# Nanobody design against a Streptococcus suis helix-turn-helix transcriptional regulator

Target sequence: MKYQNNIQKIRKQHKLTQQELADEVGITSRTLQRYESGESEIKLSKATILADYFDVPVSEIVNYNVPEDSVIITKDTYDLLVDGFNKYEAIKSSIRNLLDL

Starting nanobody (numbered sequentially along the chain, like the target): QVQLVESGGGLVQAGGSLRLSCAASGSITSFGPMGWYRQAPGKQREVVATSLRSGYTTYADSVKGRFTISRDNDKNTVDLQMNNLKPEDTADYYCRAIPGYYSPNRDPYWGQGTQVTVSS

A model of the two together, with the target as the first chain:
Amino acid sequence: MKYQNNIQKIRKQHKLTQQELADEVGITSRTLQRYESGESEIKLSKATILADYFDVPVSEIVNYNVPEDSVIITKDTYDLLVDGFNKYEAIKSSIRNLLDL
Amino acid sequence: QVQLVESGGGLVQAGGSLRLSCAASGSITSFGPMGWYRQAPGKQREVVATSLRSGYTTYADSVKGRFTISRDNDKNTVDLQMNNLKPEDTADYYCRAIPGYYSPNRDPYWGQGTQVTVSS
């Protein structure tokens, strides 16, 4: 079984070699290599350390429950989008009422 | 612009101690990883210690038990307490800090380095 994750993608985005990242987070480069290839399942504790290193949510590291048509956003961004959507729906409803009159 | 300024290097006898300090000058609100690196003549730069935002720390095997990294997130400082120094610890020591996730540029900042010389 191959365990999917985003470790290699994020590491390359930060222009790190496997050895450099392994040294930074206190694992062996062989262990990191196995995480990236999916040969070894990463423990949540190690995924959390990687997320802390890259300063991202752990969901960015593991990408376990994010469908291809989905994104992960901050709560602040989510709240802004929800507020904007609610205002848009209220305006749309008001216009619709005027036109039915 | 952010600058990392190291201090505390110098000449010390084997078995002695030094404390390196690194402070970010300028305005940046947060860093993710902060750490210390060293480069001896003719060798590649190596990680000595890393402190993550959460307080998680890692150390090179050669310095475990002798060196202690600490950071102050409010002041954006990272210090390295070096005890029981050995001649093989002689190197240029560099501070590094990586901006947080929401920074527009996440490229690492490096200090200019501070020389540590440990004599027998």

Nothing was tested at the bench: all structures and effects on binding are model predictions.

## 1. Thr58Asp

The binder's CDR2 residue Thr58 hydrogen-bonded to the backbone of target Glu24 and lay against Val25 and Gly26. Swapping it for aspartate was computed to be unfavorable, and no reliable pose emerged. A carboxylate is probably unwelcome beside the target's acidic Asp23 and Glu24.

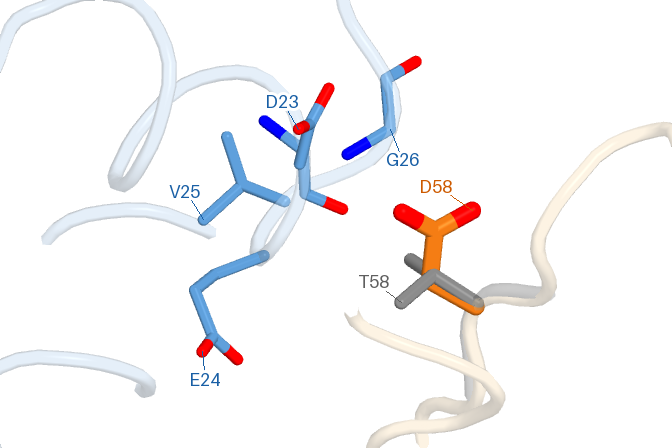
Thr58Asp overlaid on the parent pose near target Asp23 to Gly26, with the old side chain gray, the new one orange and target residues blue. Here and below, any dashes link polar atoms that lie close in one sampled model; some don't hold up in repeat predictions, and the text doesn't count them.

## 2. Leu52Phe/Arg53Lys/Tyr56Asp

In CDR2, Leu52 rested on target Asp52 and Tyr53, Arg53 formed a salt bridge with target Asp55, and Tyr56 touched target Ile49 while hydrogen-bonding to the Val25 backbone. The variant underperformed in silico and could not be placed confidently. Losing the Tyr56 ring may have mattered, but the three effects could not be separated.

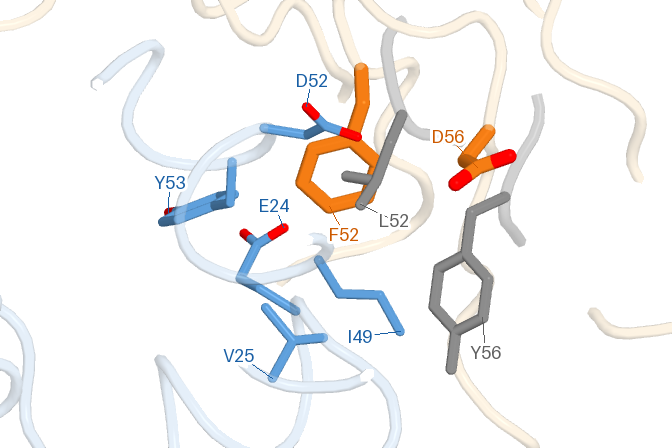
Leu52Phe and Tyr56Asp near target Val25, Ile49, Asp52 and Tyr53.

## 3. Leu52Tyr

Binder Leu52, in contact with the helical target residues Asp52 and Tyr53, was swapped alone. The predicted effect was negative, with no dependable binding geometry. A rigid aromatic ring may be too bulky for this spot.

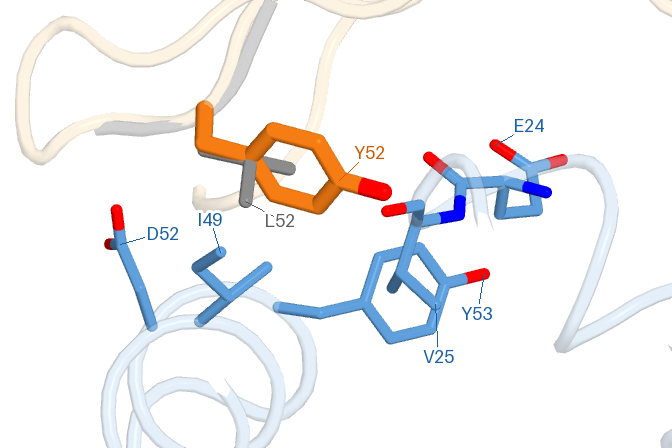
Leu52Tyr on the parent pose, with target Ile49, Asp52 and Tyr53.

## 4. Leu52Lys

The same leucine, lying on target Asp52 and Tyr53, became lysine. This variant was predicted to bind more weakly, and its pose was uncertain. Despite the nearby acid, the site seemed to prefer a compact nonpolar side chain to a charge.

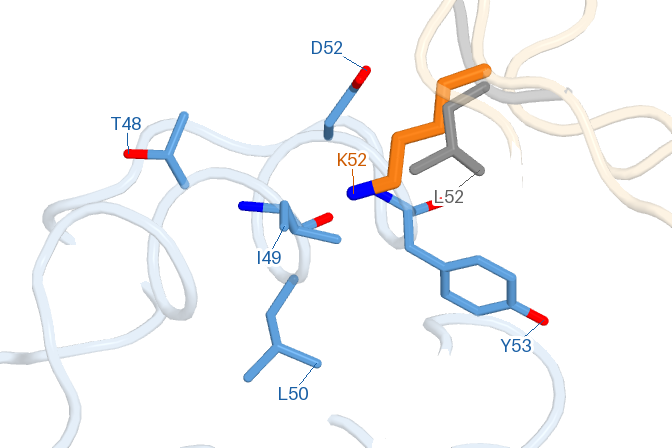
Leu52Lys superimposed on the parent pose beside target Ile49, Asp52 and Tyr53.

## 5. Thr50Ser/Leu52Gly/Gly100Asp

Binder Thr50 hydrogen-bonded to target Glu24, Leu52 covered target Asp52 and Tyr53, and Gly100 in CDR3 grazed target Asp55. Together the swaps were predicted to impair binding, leaving no trustworthy pose. Removing the leucine side chain and bringing an acid toward Asp55 were both plausible causes.

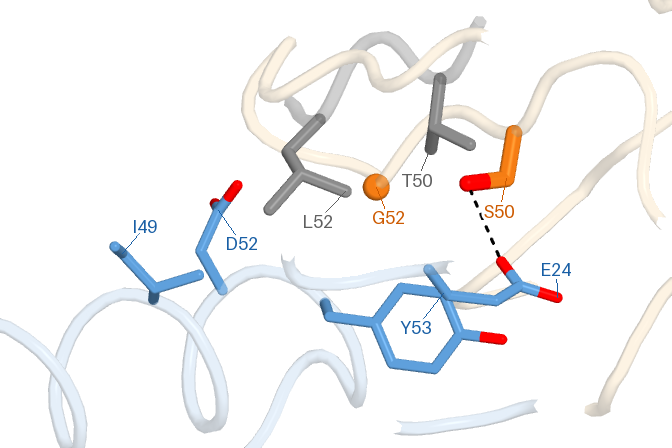
Leu52Gly and Thr50Ser near target Glu24, Asp52 and Tyr53.

## 6. Gly100Tyr

Binder Gly100 made only marginal contact with Asp55, in a target loop. With tyrosine there, predicted binding was about the same, and the parent sequence was kept.

The ring settled against Asp55, and binder Arg106 gained contacts with the target's Tyr53 backbone and Phe54. However, binder Thr50 lost its hydrogen bond to Glu24, while Arg53 lost its salt bridge and Tyr101 its packing with Asp55. Gains and losses apparently cancelled.

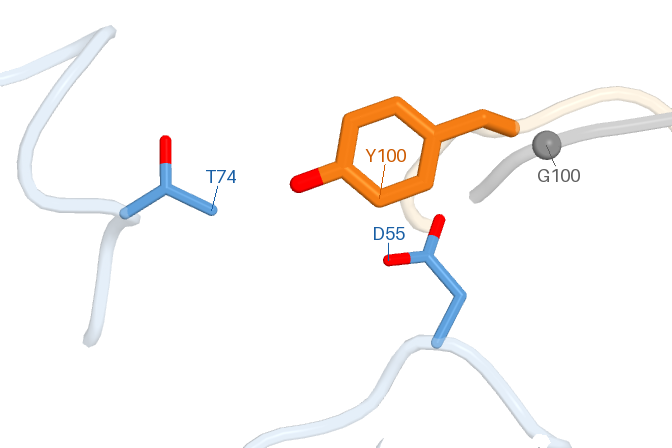
Gly100Tyr with target Asp55 and Thr74.

## 7. Leu52Phe/Arg53Lys/Tyr102Ser

Binder Leu52 sat on target Asp52 and Tyr53, Arg53 paired with target Asp55, and CDR3 Tyr102 had no lasting contact. The combination was computed to be unfavorable and gave no credible pose. Variant 2 shared both CDR2 swaps, and the result for Leu52Tyr made the aromatic ring a likely suspect.

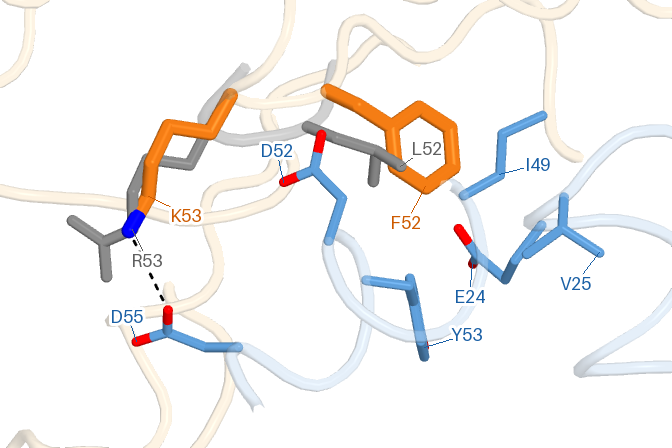
Leu52Phe and Arg53Lys near target Asp52, Tyr53 and Asp55.

## 8. Thr50Lys/Ile98Leu/Gly100Asp

Binder Thr50 bonded to target Glu24, while CDR3 residues Ile98 and Gly100 only brushed target Tyr53 and Asp55, respectively. The variant was predicted to bind more weakly, without a settled pose. Lysine may have been too long for position 50, or Asp100 may have repelled target Asp55.

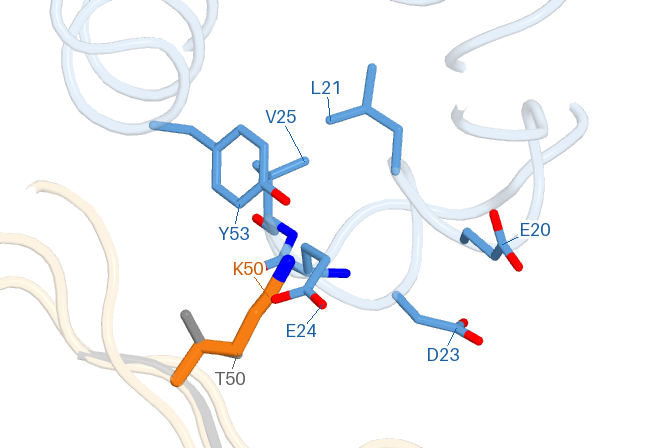
Thr50Lys on the parent pose near target Asp23, Glu24 and Tyr53.

## 9. Pro33Glu/Tyr56Gly/Ile98Met

CDR1 Pro33 leaned on target Tyr53, which binder Ile98 barely reached, and Tyr56 spanned target Val25 and Ile49. The predicted effect was negative, and the complex could not be modelled with confidence. Trading proline for an acid and deleting the tyrosine side chain could each have disrupted packing.

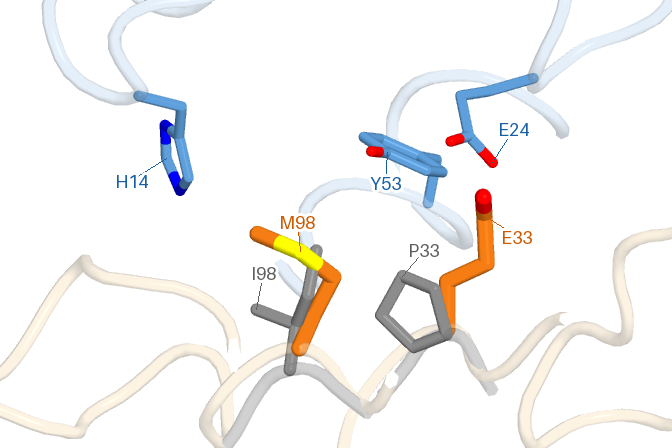
Pro33Glu and Ile98Met overlaid on the parent pose, with target His14, Glu24 and Tyr53.

## 10. Ser54Tyr/Thr58Arg/Arg96Trp

Binder Ser54 hydrogen-bonded to target Asp52 through both backbone and side chain. Thr58 contacted target Glu24 to Gly26, and CDR3 Arg96 formed a salt bridge with Glu24. The variant underperformed in silico, with no convincing pose. Crowding by three larger side chains or loss of the salt bridge might explain this.

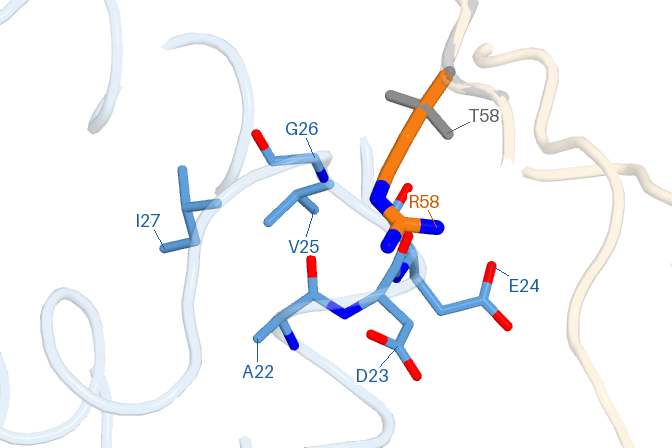
Thr58Arg placed on the parent pose beside target Asp23 to Gly26.

## 11. Tyr101Ser

CDR3 Tyr101 lay against target Asp55 and Val56, and its backbone hydrogen-bonded to Asp55. Serine was predicted to improve binding, and this variant became the parent sequence.

Ser101 kept the backbone bond and Asp55 packing, gave up Val56, and added a side-chain hydrogen bond to Asp55. A short hydroxyl donor apparently suited the carboxylate better than a large ring.

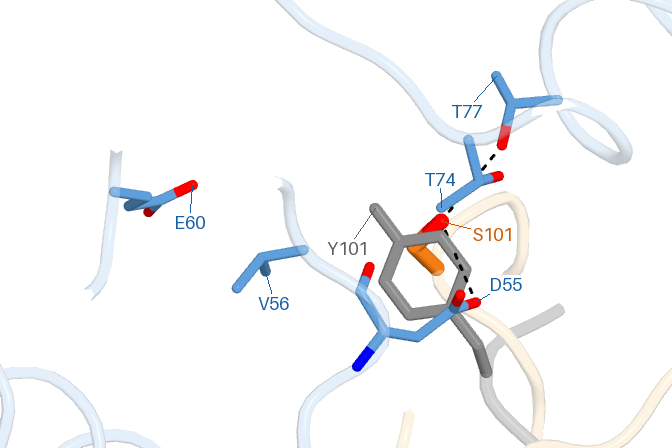
Tyr101Ser with target Asp55 and Val56.

## 12. Arg96Phe

Binder Arg96 supplied the salt bridge to target Glu24. Phenylalanine was computed to be strongly unfavorable, and no reliable pose remained. The swap probably left Glu24 beside a bulky nonpolar ring with no positive partner.

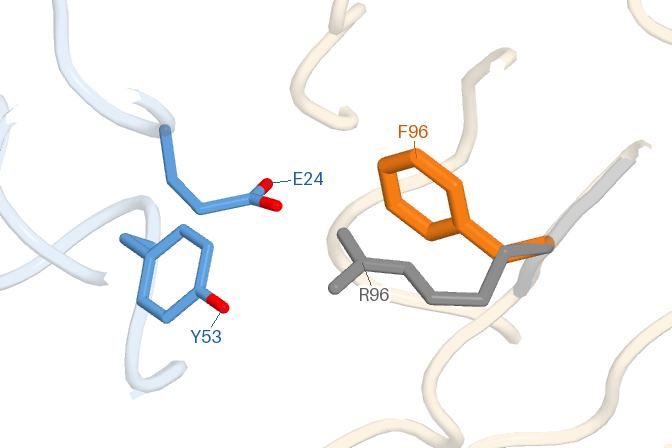
Arg96Phe superimposed on the parent pose near target Glu24 and Tyr53.

## 13. Thr50Ile/Ile98Arg/Arg106Phe

Binder Thr50 hydrogen-bonded to target Glu24, Ile98 skimmed target Tyr53, and CDR3 Arg106 bonded to the backbone of target Phe54. The variant outperformed the parent sequence in silico and replaced it.

Ile50 packed against Glu24, Arg98 hydrogen-bonded to Tyr53, and Phe106 reached target His14. Binder Thr58 lost its bond to the Glu24 backbone, and Ser101 lost its backbone bond to Asp55. The new contacts presumably outweighed these losses, though no single swap could be credited.

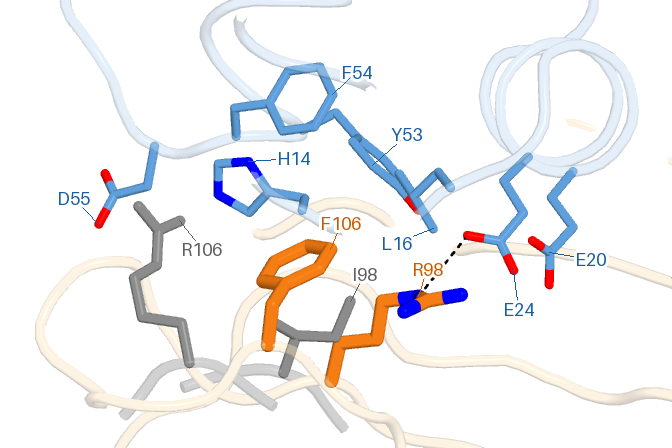
Arg106Phe and Ile98Arg near target His14, Glu24, Tyr53 and Phe54.

## 14. Ser54Lys

In the parent sequence, binder Ser54 hydrogen-bonded to target Asp52. The lysine variant was predicted to bind more tightly and was carried forward.

Lys54 bonded to Asp52 through its backbone and packed against it. No salt bridge appeared, so any benefit may have come from added contact and general attraction to an acidic surface.

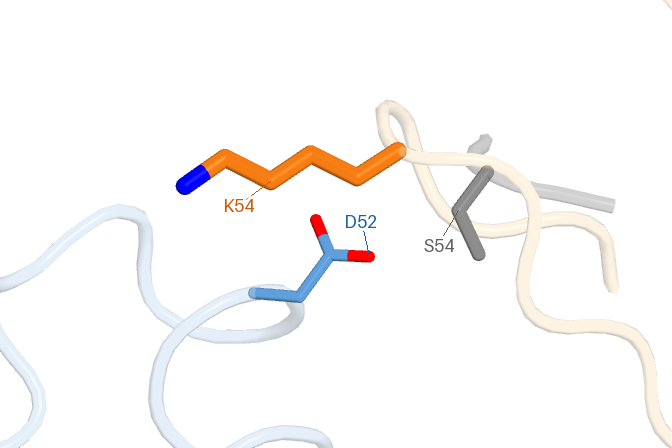
Ser54Lys beside target Asp52.

## 15. Thr58Asn/Arg96Thr/Asn105Ser

Binder Thr58 now only rested on target Val25 and Gly26, Arg96 still paired with target Glu24, and CDR3 Asn105 had no stable contact. The set was computed to be favorable and became the parent sequence.

Asn58 kept the packing and hydrogen-bonded to the backbones of target Asp23 and Glu24, as a neutral amide can where aspartate lacks a donor. Framework Tyr37 gained packing on Glu24, while Thr96 and Ser105 made no steady contact. Binder Arg98 formed a salt bridge with Glu24 in this design, which probably made Arg96 dispensable. The swaps' separate contributions remained unknown.

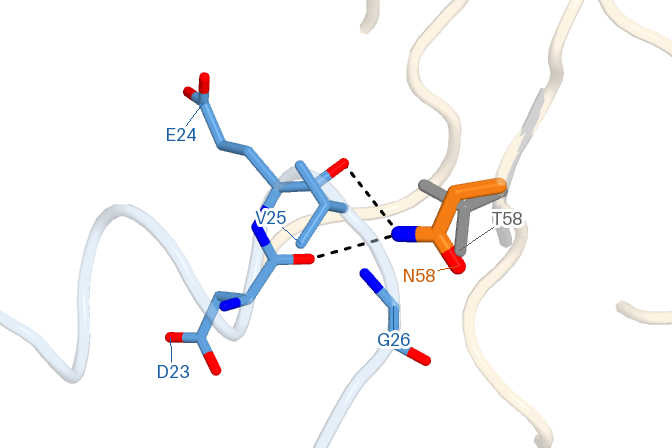
Thr58Asn with target Asp23 to Gly26.

## 16. Tyr102Met

Binder Tyr102 had no persistent contact with the target. Methionine left predicted binding essentially unchanged and was not adopted. It made no steady contact either, suggesting that the position lay outside the interface.

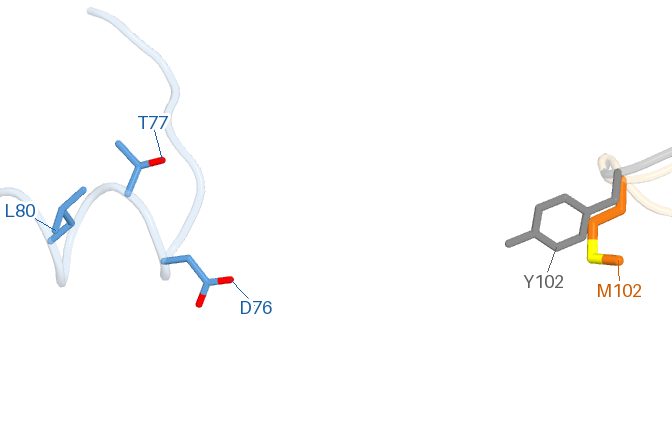
Tyr102Met with target Asp76, Thr77 and Leu80.

## 17. Tyr102Asn

The same unengaged tyrosine became asparagine. The predicted effect was neutral, and the parent sequence stayed. Asn102 also found no lasting partner, consistent with a tolerant position.

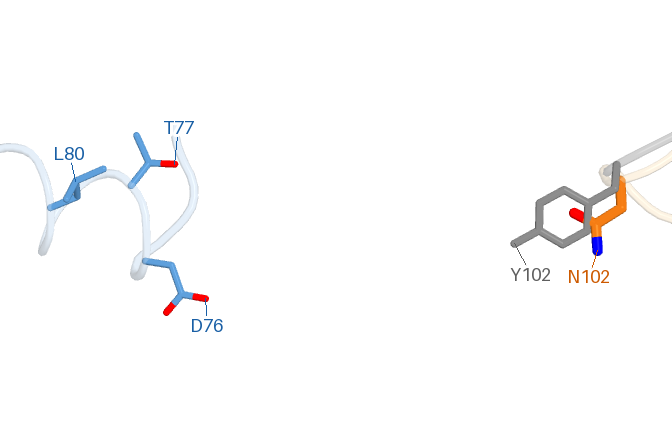
Tyr102Asn with target Asp76, Thr77 and Leu80.

## Final design

The best design was variant 15, carrying Thr50Ile/Ser54Lys/Thr58Asn/Arg96Thr/Ile98Arg/Tyr101Ser/Asn105Ser/Arg106Phe. It far outperformed the starting nanobody in silico, and its interface was modelled with confidence.

Final sequence: QVQLVESGGGLVQAGGSLRLSCAASGSITSFGPMGWYRQAPGKQREVVAISLRKGYTNYADSVKGRFTISRDNDKNTVDLQMNNLKPEDTADYYCTARPGSYSPSFDPYWGQGTQVTVSS

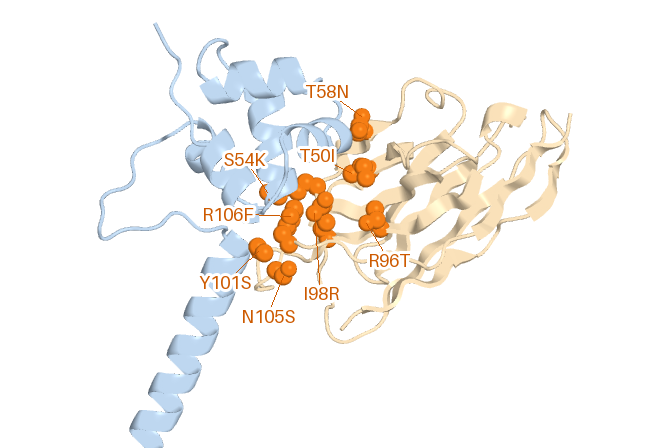
The final complex, with the target pale blue, the binder pale orange and side chains that differ from the start as orange spheres.

## What the target wants

The predictions favored a binder that combined nonpolar packing with hydrogen-bond donors and positive charge for the target's acids. Target Glu24 was served by an arginine at binder position 96 or 98, along with Tyr37 and Ile50. Around target Ile49 and Tyr53, the favored design kept Pro33, Leu52 and Tyr56, with Phe106 reaching both Tyr53 and His14. Neutral donors suited the edges: binder Asn58 for the Asp23 and Glu24 backbone, and Ser101 for Asp55. Lysine at binder position 54 suited target Asp52, while position 102 appeared indifferent.

The predictions argued against replacing binder Leu52, placing an acid at position 58, or putting an aromatic at position 96 when Glu24 had no other positive partner. Acids at binder positions 33, 56 and 100 were also suspect, though they were tried only alongside other swaps.